# Swaps on a two-helix face against an Hpt protein

## Sequences and site

The target was an Hpt protein from Sediminispirochaeta, perhaps only one domain of it. Hpt proteins pass phosphoryl groups along in bacterial signalling.

Target sequence: MRCMETIIHFDAAESALRLDRETLLMLLDAFFSTREDYIKPIKGAIESRDAEALRSEAHRLKGAANNLRVTKIGTLAQTLEKSSSDADPSLLLSTLEQIEVSFSAGEKELSVLKSEV

The binder was a minibinder of 69 residues.

Starting design: NDVEEKIEEIIKEFYKFAFKIIKKFAKRIREEGEDDGEAEEDIIEELIYLLAIIVKFVIRKIKKLLKKQ

The two are predicted to dock like this:
């Protein structure tokens, strides 16, 4: 394993949102457990070449991710949002794959955070 | 019955976390946002995104519960 990029910037989120640990963990759990509600519409929009739908869904994911300081996913979502009209579908799908990997990595981080009481 | 009890549990969990979030954000608005309209708007926007996450999560839990019927 080379440099591991942190998916969940937990201390930053706790400081910025001023929420207790239990509440922040619940929010993160809600975000990660509903990943398909972001991924499916984004994938569908890319496959149907619907740039407006892609932009809208990517914007929604960006907002949720950045608010929770899951900034890798937020940055990737911004890439999709800004590239929605111009990018080749294969590049858009590659970016979505990176989002899926980041969701999976973040879920592992969340599991560790929950176990640390 | 069973479904009603499970829905009540979901609603109680929603109240618990939503109340904590709204209370903290109300305090932040009073402390950071009263004389700075951009700060206030940013704090409100954050609140809206967080509440939307909780609402989506609650809707998903209710949908799963109803499909088990």

Nobody measured binding here; every structure and every effect below was computed by a structure prediction model.

The modelled site was a helical face of the target with one short loop, Arg18 to Asp20. Two binder helices covered it. On helix 1, Lys16 and Lys20 faced the target's acidic Asp20 and Glu22, Phe17 and Ile21 lay on nonpolar surface, and Glu31 and Glu32 paired with target Arg18. On helix 2, Leu50, Ile53 and Ile54 formed a greasy strip over target residues such as Leu27, Ala30 and Leu68, while Arg60 paired with target Asp37. This was the working design at the outset.

## 1. Histidine in place of Glu32

After this swap on helix 1, the binder was predicted to bind about as before, so the working design stayed. Glu32 had made a salt bridge with target Arg18; His32 made no steady contact with the target. Binder Glu31 still paired with Arg18, which may be why losing one of two neighbouring acids cost little in the prediction.

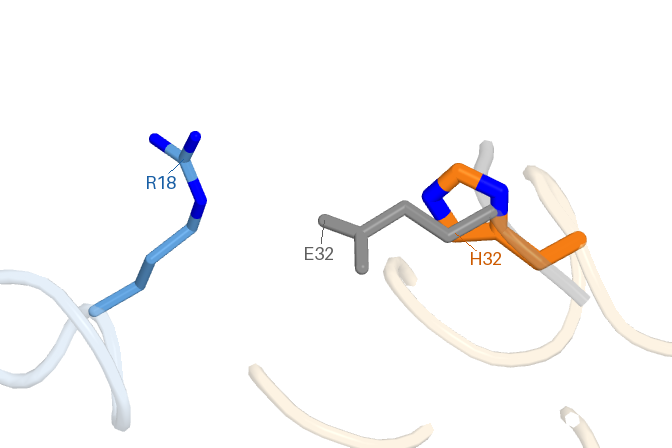
Close-up of histidine in place of Glu32 near target Arg18, with the old side chain gray, the new one orange and the target's residues blue. Dashes in these pictures mark polar contacts in a single prediction; the description keeps to bonds found in a majority of the models.

## 2. Histidine in place of Glu46

The entry for this helix 2 swap listed its predicted effect on binding as strongly unfavorable, and the working design stayed. Glu46 had rested against target Asn67. The model gave no dependable placement for the variant, so its contacts could not be read. Both side chains are polar, and the old contact alone does not explain so large a predicted loss.

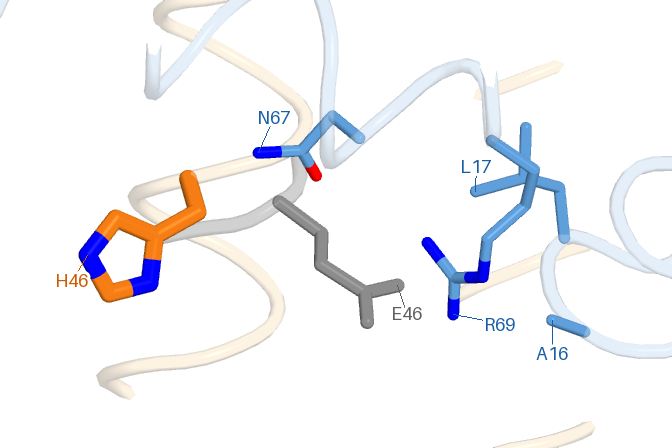
Histidine in place of Glu46, laid onto the earlier design's pose, with target Ala16, Leu17, Asn67 and Arg69.

## 3. Isoleucine in place of Phe17, glutamate in place of Lys56

The interface with both swaps was predicted to be far worse than that of the working design, which was kept. Phe17, on helix 1, had covered target Glu22, Thr23 and Met26. Lys56, on helix 2, had lain along target Asp37, though near the like charge of target Arg60. No trustworthy pose came back. Losing the aromatic ring and setting a negative charge near Asp37 may each have hurt; the pair cannot say which mattered.

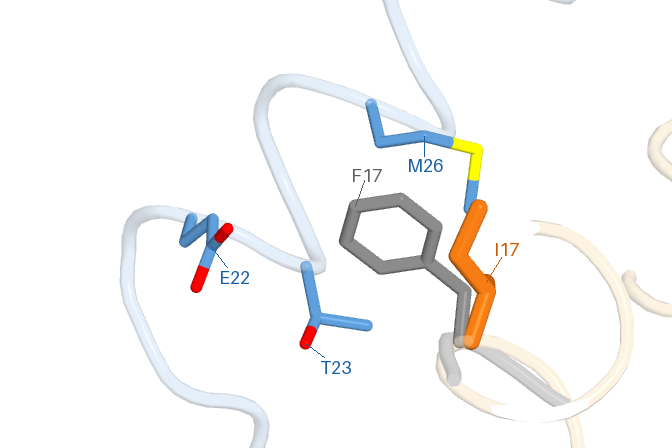
Isoleucine in place of Phe17, laid onto the earlier design's pose, with target Glu22, Thr23 and Met26.

## 4. Valine in place of Lys20

With this swap on helix 1, the modelled binder held the target less firmly, and the variant was set aside. Lys20 had made salt bridges with target Asp20 and Glu22. Valine carries no charge, so it could not replace them, which probably accounts for the predicted loss. The variant's own contacts were too uncertain to describe.

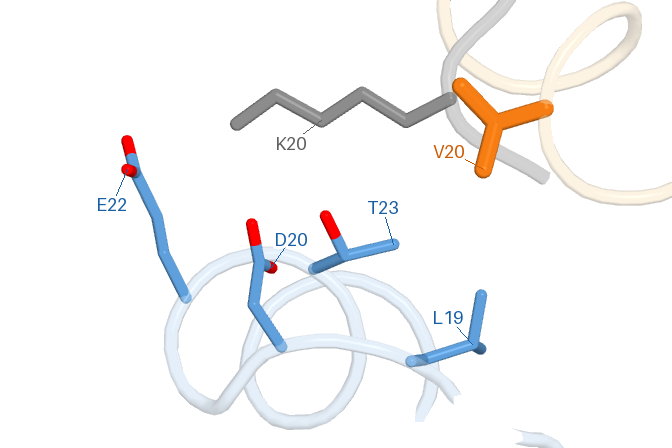
Close-up of valine in place of Lys20, with target Leu19, Asp20, Glu22 and Thr23.

## 5. Histidine in place of Arg28, glutamate in place of Arg60

Relative to the working design, this pair was predicted to bind much worse, and neither swap was carried forward. Arg28, on helix 1, had packed on target Arg18 despite the like charges. Arg60, on helix 2, had paired with target Asp37 and touched Thr34. Glutamate at 60 would put two negative charges near each other, a plausible reason for the loss. Still, the pose was unreliable and the two swaps were not separated.

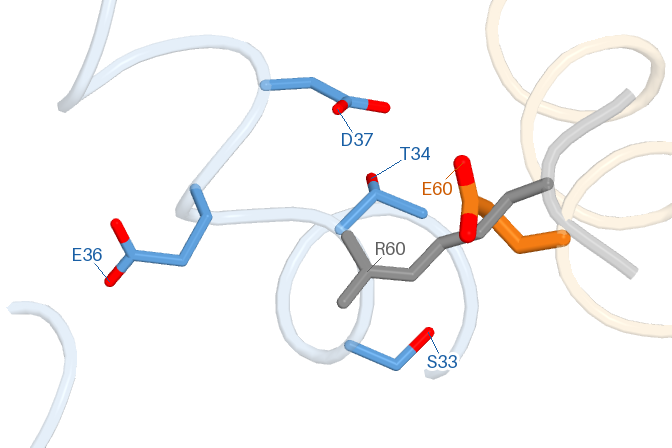
Close-up of glutamate in place of Arg60, with target Ser33, Thr34, Glu36 and Asp37.

## 6. Phenylalanine in place of Glu46, glutamate in place of Tyr49

With both swaps on helix 2, the binder was expected to bind about as tightly as before, so the working design did not change. Phe46 kept the contact with target Asn67 and added Leu17. Tyr49 had packed on target Gly63 and Asn67; Glu49 instead made a salt bridge with target Arg60 and a hydrogen bond to target Tyr38. Elsewhere, binder Lys20 and Phe57 gained packing on target Thr23 and Ser33, while binder Arg28, Leu50 and Ile53 lost contacts with target Arg18, Leu17 and Ala64. Gains and losses may have roughly cancelled.

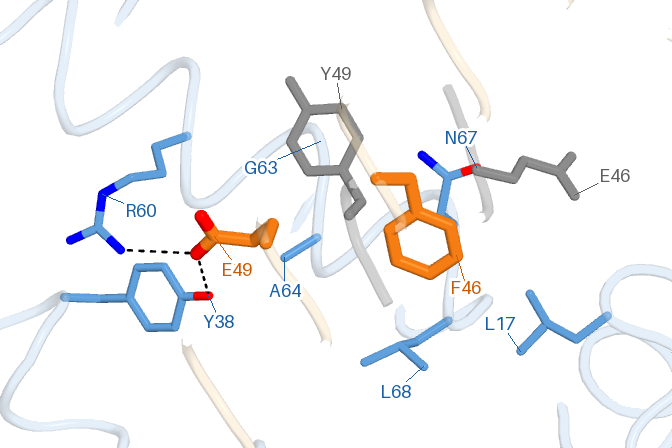
Close-up of glutamate in place of Tyr49 and phenylalanine in place of Glu46, with target Leu17, Tyr38, Arg60, Gly63, Ala64, Asn67 and Leu68.

## 7. Tryptophan in place of Ile53

After this swap on helix 2, the binder was predicted to bind far more loosely, and Ile53 was retained. It had sat against target Ala30, Phe31, Ala64 and Leu68, in the middle of the greasy strip. Tryptophan is also largely nonpolar but much bulkier, so a lack of room is a reasonable guess. The model offered no firm pose to confirm it.

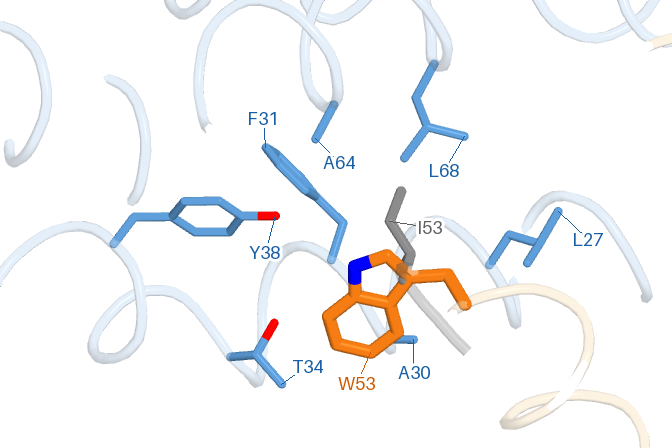
Close-up of tryptophan in place of Ile53, with target Leu27, Ala30, Phe31, Thr34, Tyr38, Ala64 and Leu68.

## 8. Leucine in place of Glu46

The entry for this swap listed its predicted effect on binding as strongly unfavorable, and Glu46 stayed. Its neighbour on the target was still Asn67. Leucine offers that polar residue no polar partner, but histidine, which is polar, had fared just as badly here. Polarity alone therefore does not explain the result, and the uncertain pose gave no further clue.

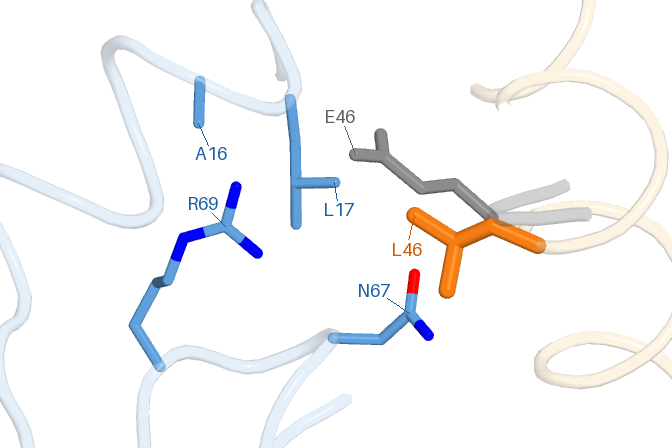
Leucine in place of Glu46, laid onto the earlier design's pose, with target Ala16, Leu17, Asn67 and Arg69.

## 9. Glutamine in place of Glu31, arginine in place of Lys56

The interface with these two swaps was predicted to be about equal to that of the working design, which remained in place. Gln31 kept only a faint contact with target Arg18 where Glu31 had made a salt bridge. Arg56 exchanged packing on target Asp37 for packing on Thr34 and, like Lys56, stayed near the positive charge of target Arg60. Binder Glu32 could still pair with Arg18, which may have softened the loss at 31.

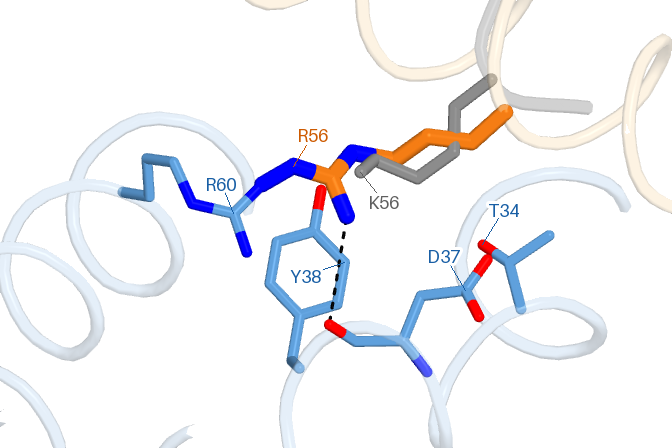
Close-up of arginine in place of Lys56, with target Thr34, Asp37, Tyr38 and Arg60.

## 10. Tryptophan in place of Leu50

With this swap on helix 2, the modelled binder held the target far less firmly, and Leu50 was kept. Leu50 had packed among target Leu17, Leu27 and Leu68. Tryptophan's greater bulk may not have suited that space, but no settled pose was available to show where the ring would go.

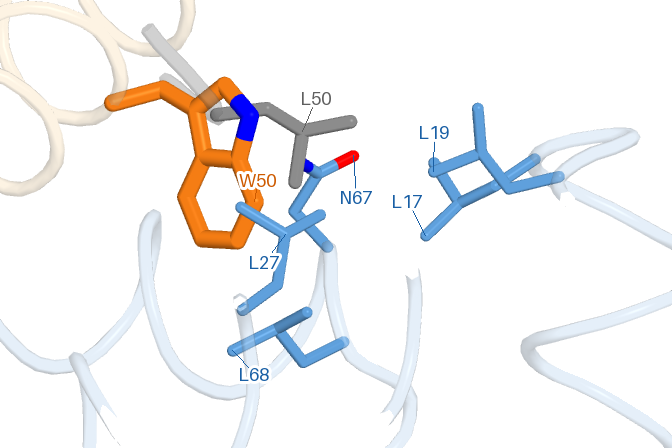
Close-up of tryptophan in place of Leu50, with target Leu17, Leu19, Leu27, Asn67 and Leu68.

## 11. Tyrosine in place of Phe57

Relative to the working design, this helix 2 swap was predicted to bind about the same, and it was not carried forward. Tyr57 kept the packing on target Ala30 and added a hydrogen bond to Asp29. The ring was preserved, which fits the unchanged prediction; the extra bond brought no visible benefit.

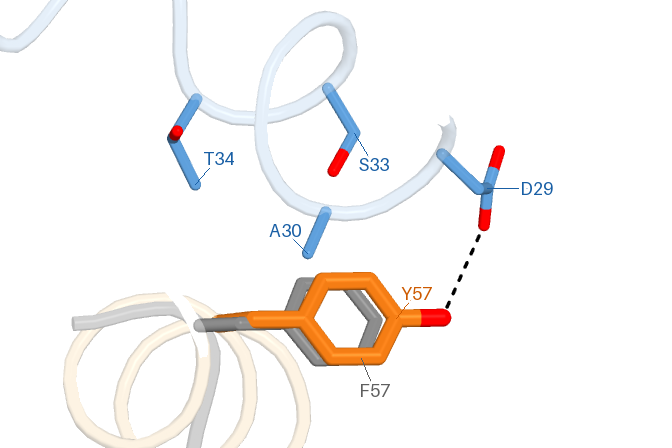
Close-up of tyrosine in place of Phe57, with target Asp29, Ala30, Ser33 and Thr34.

## 12. Threonine in place of Tyr49, tryptophan in place of Phe57

With both swaps, the binder was expected to bind more tightly, and the pair entered the working design. Thr49 packed on target Ala64 instead of Gly63 and Asn67. Trp57 still packed on Ala30, as Phe57 had. The larger aromatic surface at 57 may have helped, but the listed contacts hardly explain the gain, and the two swaps were never tested apart.

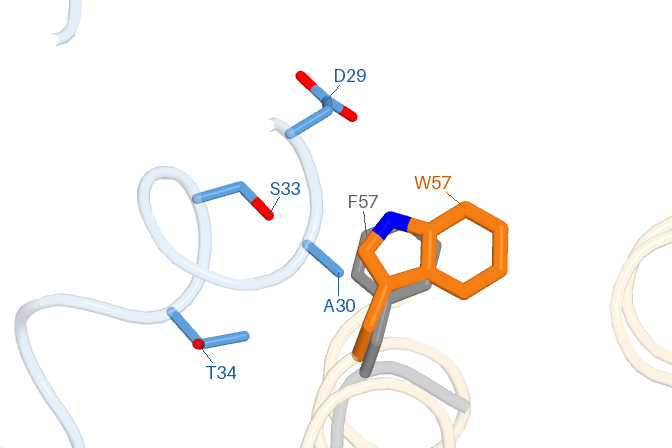
Close-up of tryptophan in place of Phe57, with target Asp29, Ala30, Ser33 and Thr34.

## 13. Tryptophan in place of Leu50, on the updated design

After this repeat of an earlier swap, now alongside Thr49 and Trp57, the binder was predicted to bind far more loosely. Leu50 stayed. It still packed on target Leu17, Leu27 and Leu68, and the variant again lacked a reliable pose. The two carried changes had not made tryptophan acceptable here, consistent with it being too large.

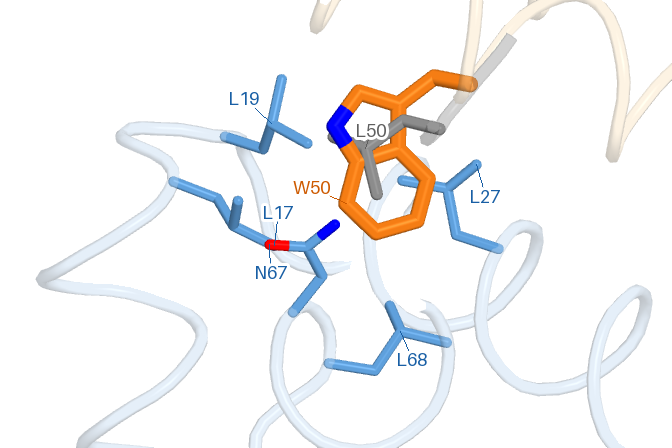
Close-up of tryptophan in place of Leu50 in the updated design, with target Leu17, Leu19, Leu27, Asn67 and Leu68.

## 14. Glutamate in place of Lys24

The entry for this helix 1 swap listed its predicted effect on binding as favorable, and Glu24 joined the working design. Lys24 had been packing on target Leu19. Glu24 kept that contact and also packed on Arg18. A negative charge beside the positive Arg18 is the likely reason.

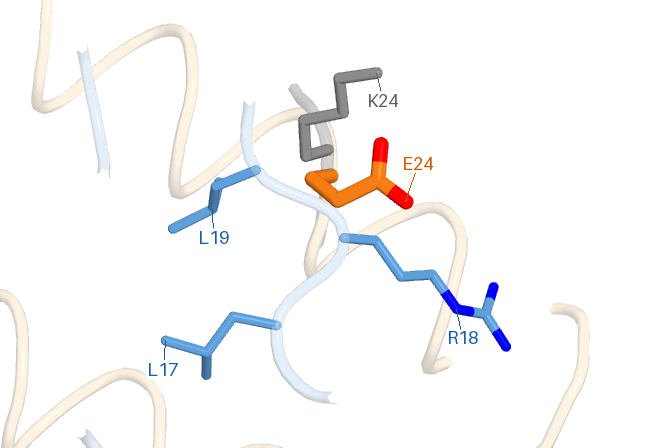
Close-up of glutamate in place of Lys24, with target Leu17, Arg18 and Leu19.

## 15. Threonine in place of Glu46

The interface with this swap was predicted to be better than that of the working design, and Thr46 was carried forward. Glu46 had by then packed on target Leu17 and Asn67. Thr46 gave up Leu17 but made a hydrogen bond to Asn67, which may account for the gain. Size alone would not: histidine and leucine had fared badly here, yet bulky phenylalanine had held level alongside Glu49. Elsewhere, binder Arg28 gained a hydrogen bond to the backbone of target Ala16, and Leu50 lost its contact with target Leu68.

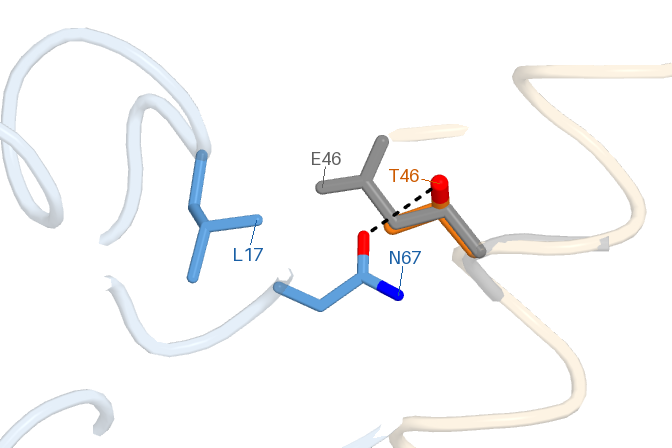
Close-up of threonine in place of Glu46, with target Leu17 and Asn67.

## 16. Glutamine in place of Arg28, leucine in place of Lys56

With both swaps, the modelled binder held the target more firmly, and both were carried forward. Gln28 removed a positive charge near target Arg18, still packed on that residue, and bonded to the backbone of Leu17 rather than Ala16. Leu56 ended the like-charge contact with target Arg60 and packed on Thr34, Asp37 and Tyr38. Less repulsion at both places may have outweighed the salt bridges that binder Glu24 and Glu31 lost with Arg18. Credit cannot be divided between the swaps.

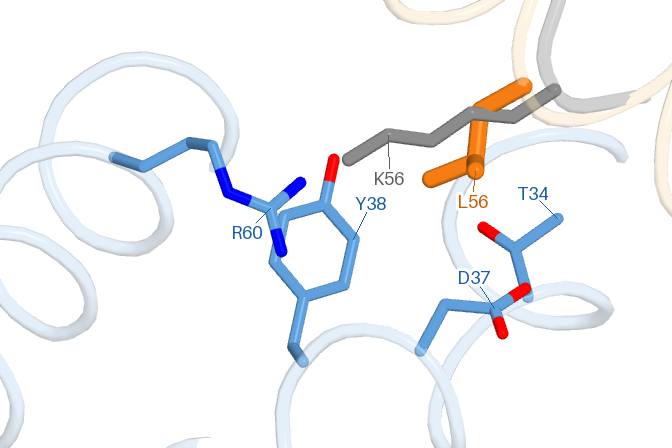
Close-up of leucine in place of Lys56, with target Thr34, Asp37, Tyr38 and Arg60.

## 17. Phenylalanine in place of Leu50

Relative to the working design, this swap was predicted to bind worse, and Leu50 was kept. Phe50 touched more of the target: Leu17 and Leu27 as before, plus Leu19, Asn67 and Leu68. Yet binder Ile21, Thr49 and Ile53 lost contacts with target Leu19, Asn67 and Leu68 respectively. The larger ring may have displaced its neighbours, so added contact at one position need not help the whole.

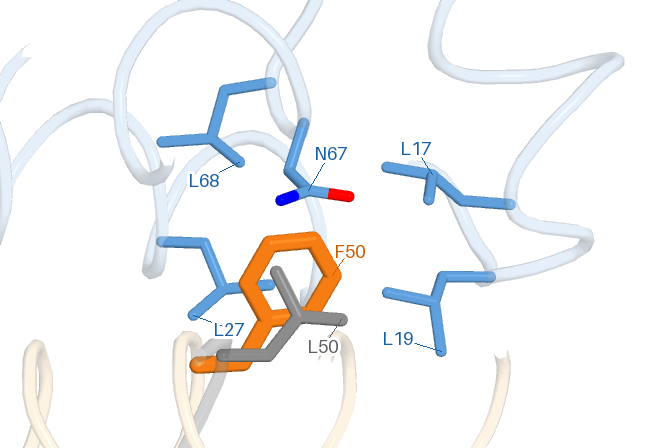
Close-up of phenylalanine in place of Leu50, with target Leu17, Leu19, Leu27, Asn67 and Leu68.

## The final design

The best design overall was the variant from entry 16, predicted to bind far better than the start. It carried Glu24, Gln28, Thr46, Thr49, Leu56 and Trp57.

Final design: NDVEEKIEEIIKEFYKFAFKIIKEFAKQIREEGEDDGEAEEDIIETLITLLAIIVLWVIRKIKKLLKKQ

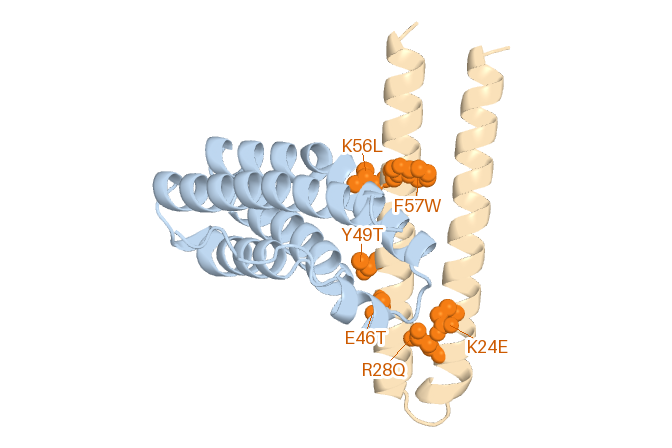
The whole final complex, target pale blue and binder pale orange, with side chains that differ from the start shown as orange spheres.

## What this target wants from a binder

The predictions favored a snug nonpolar core on helix 2. Leucine at 50 outdid both larger aromatics tried, and isoleucine at 53 outdid tryptophan, so extra bulk is best avoided at both. Position 57 accepted phenylalanine or tyrosine equally; tryptophan came with a gain, but only alongside Thr49.

Charge should oppose the target's. A positive residue at 20 suited target Asp20 and Glu22, and a negative one at 24 suited Arg18. Glu31 and Glu32 seemed partly interchangeable, though glutamine at 31 was tried only with a second swap. Keeping arginine at 60 opposite Asp37 looks sensible, as does keeping phenylalanine at 17, but each was changed only as part of a pair.

Near Asn67, position 46 favored threonine, small and polar, over glutamate, histidine or leucine; phenylalanine there was tried only with a second swap and brought no gain. At 28 and 56, uncharged glutamine and leucine did well together, easing like charges near Arg18 and Arg60, though their separate shares remain unknown.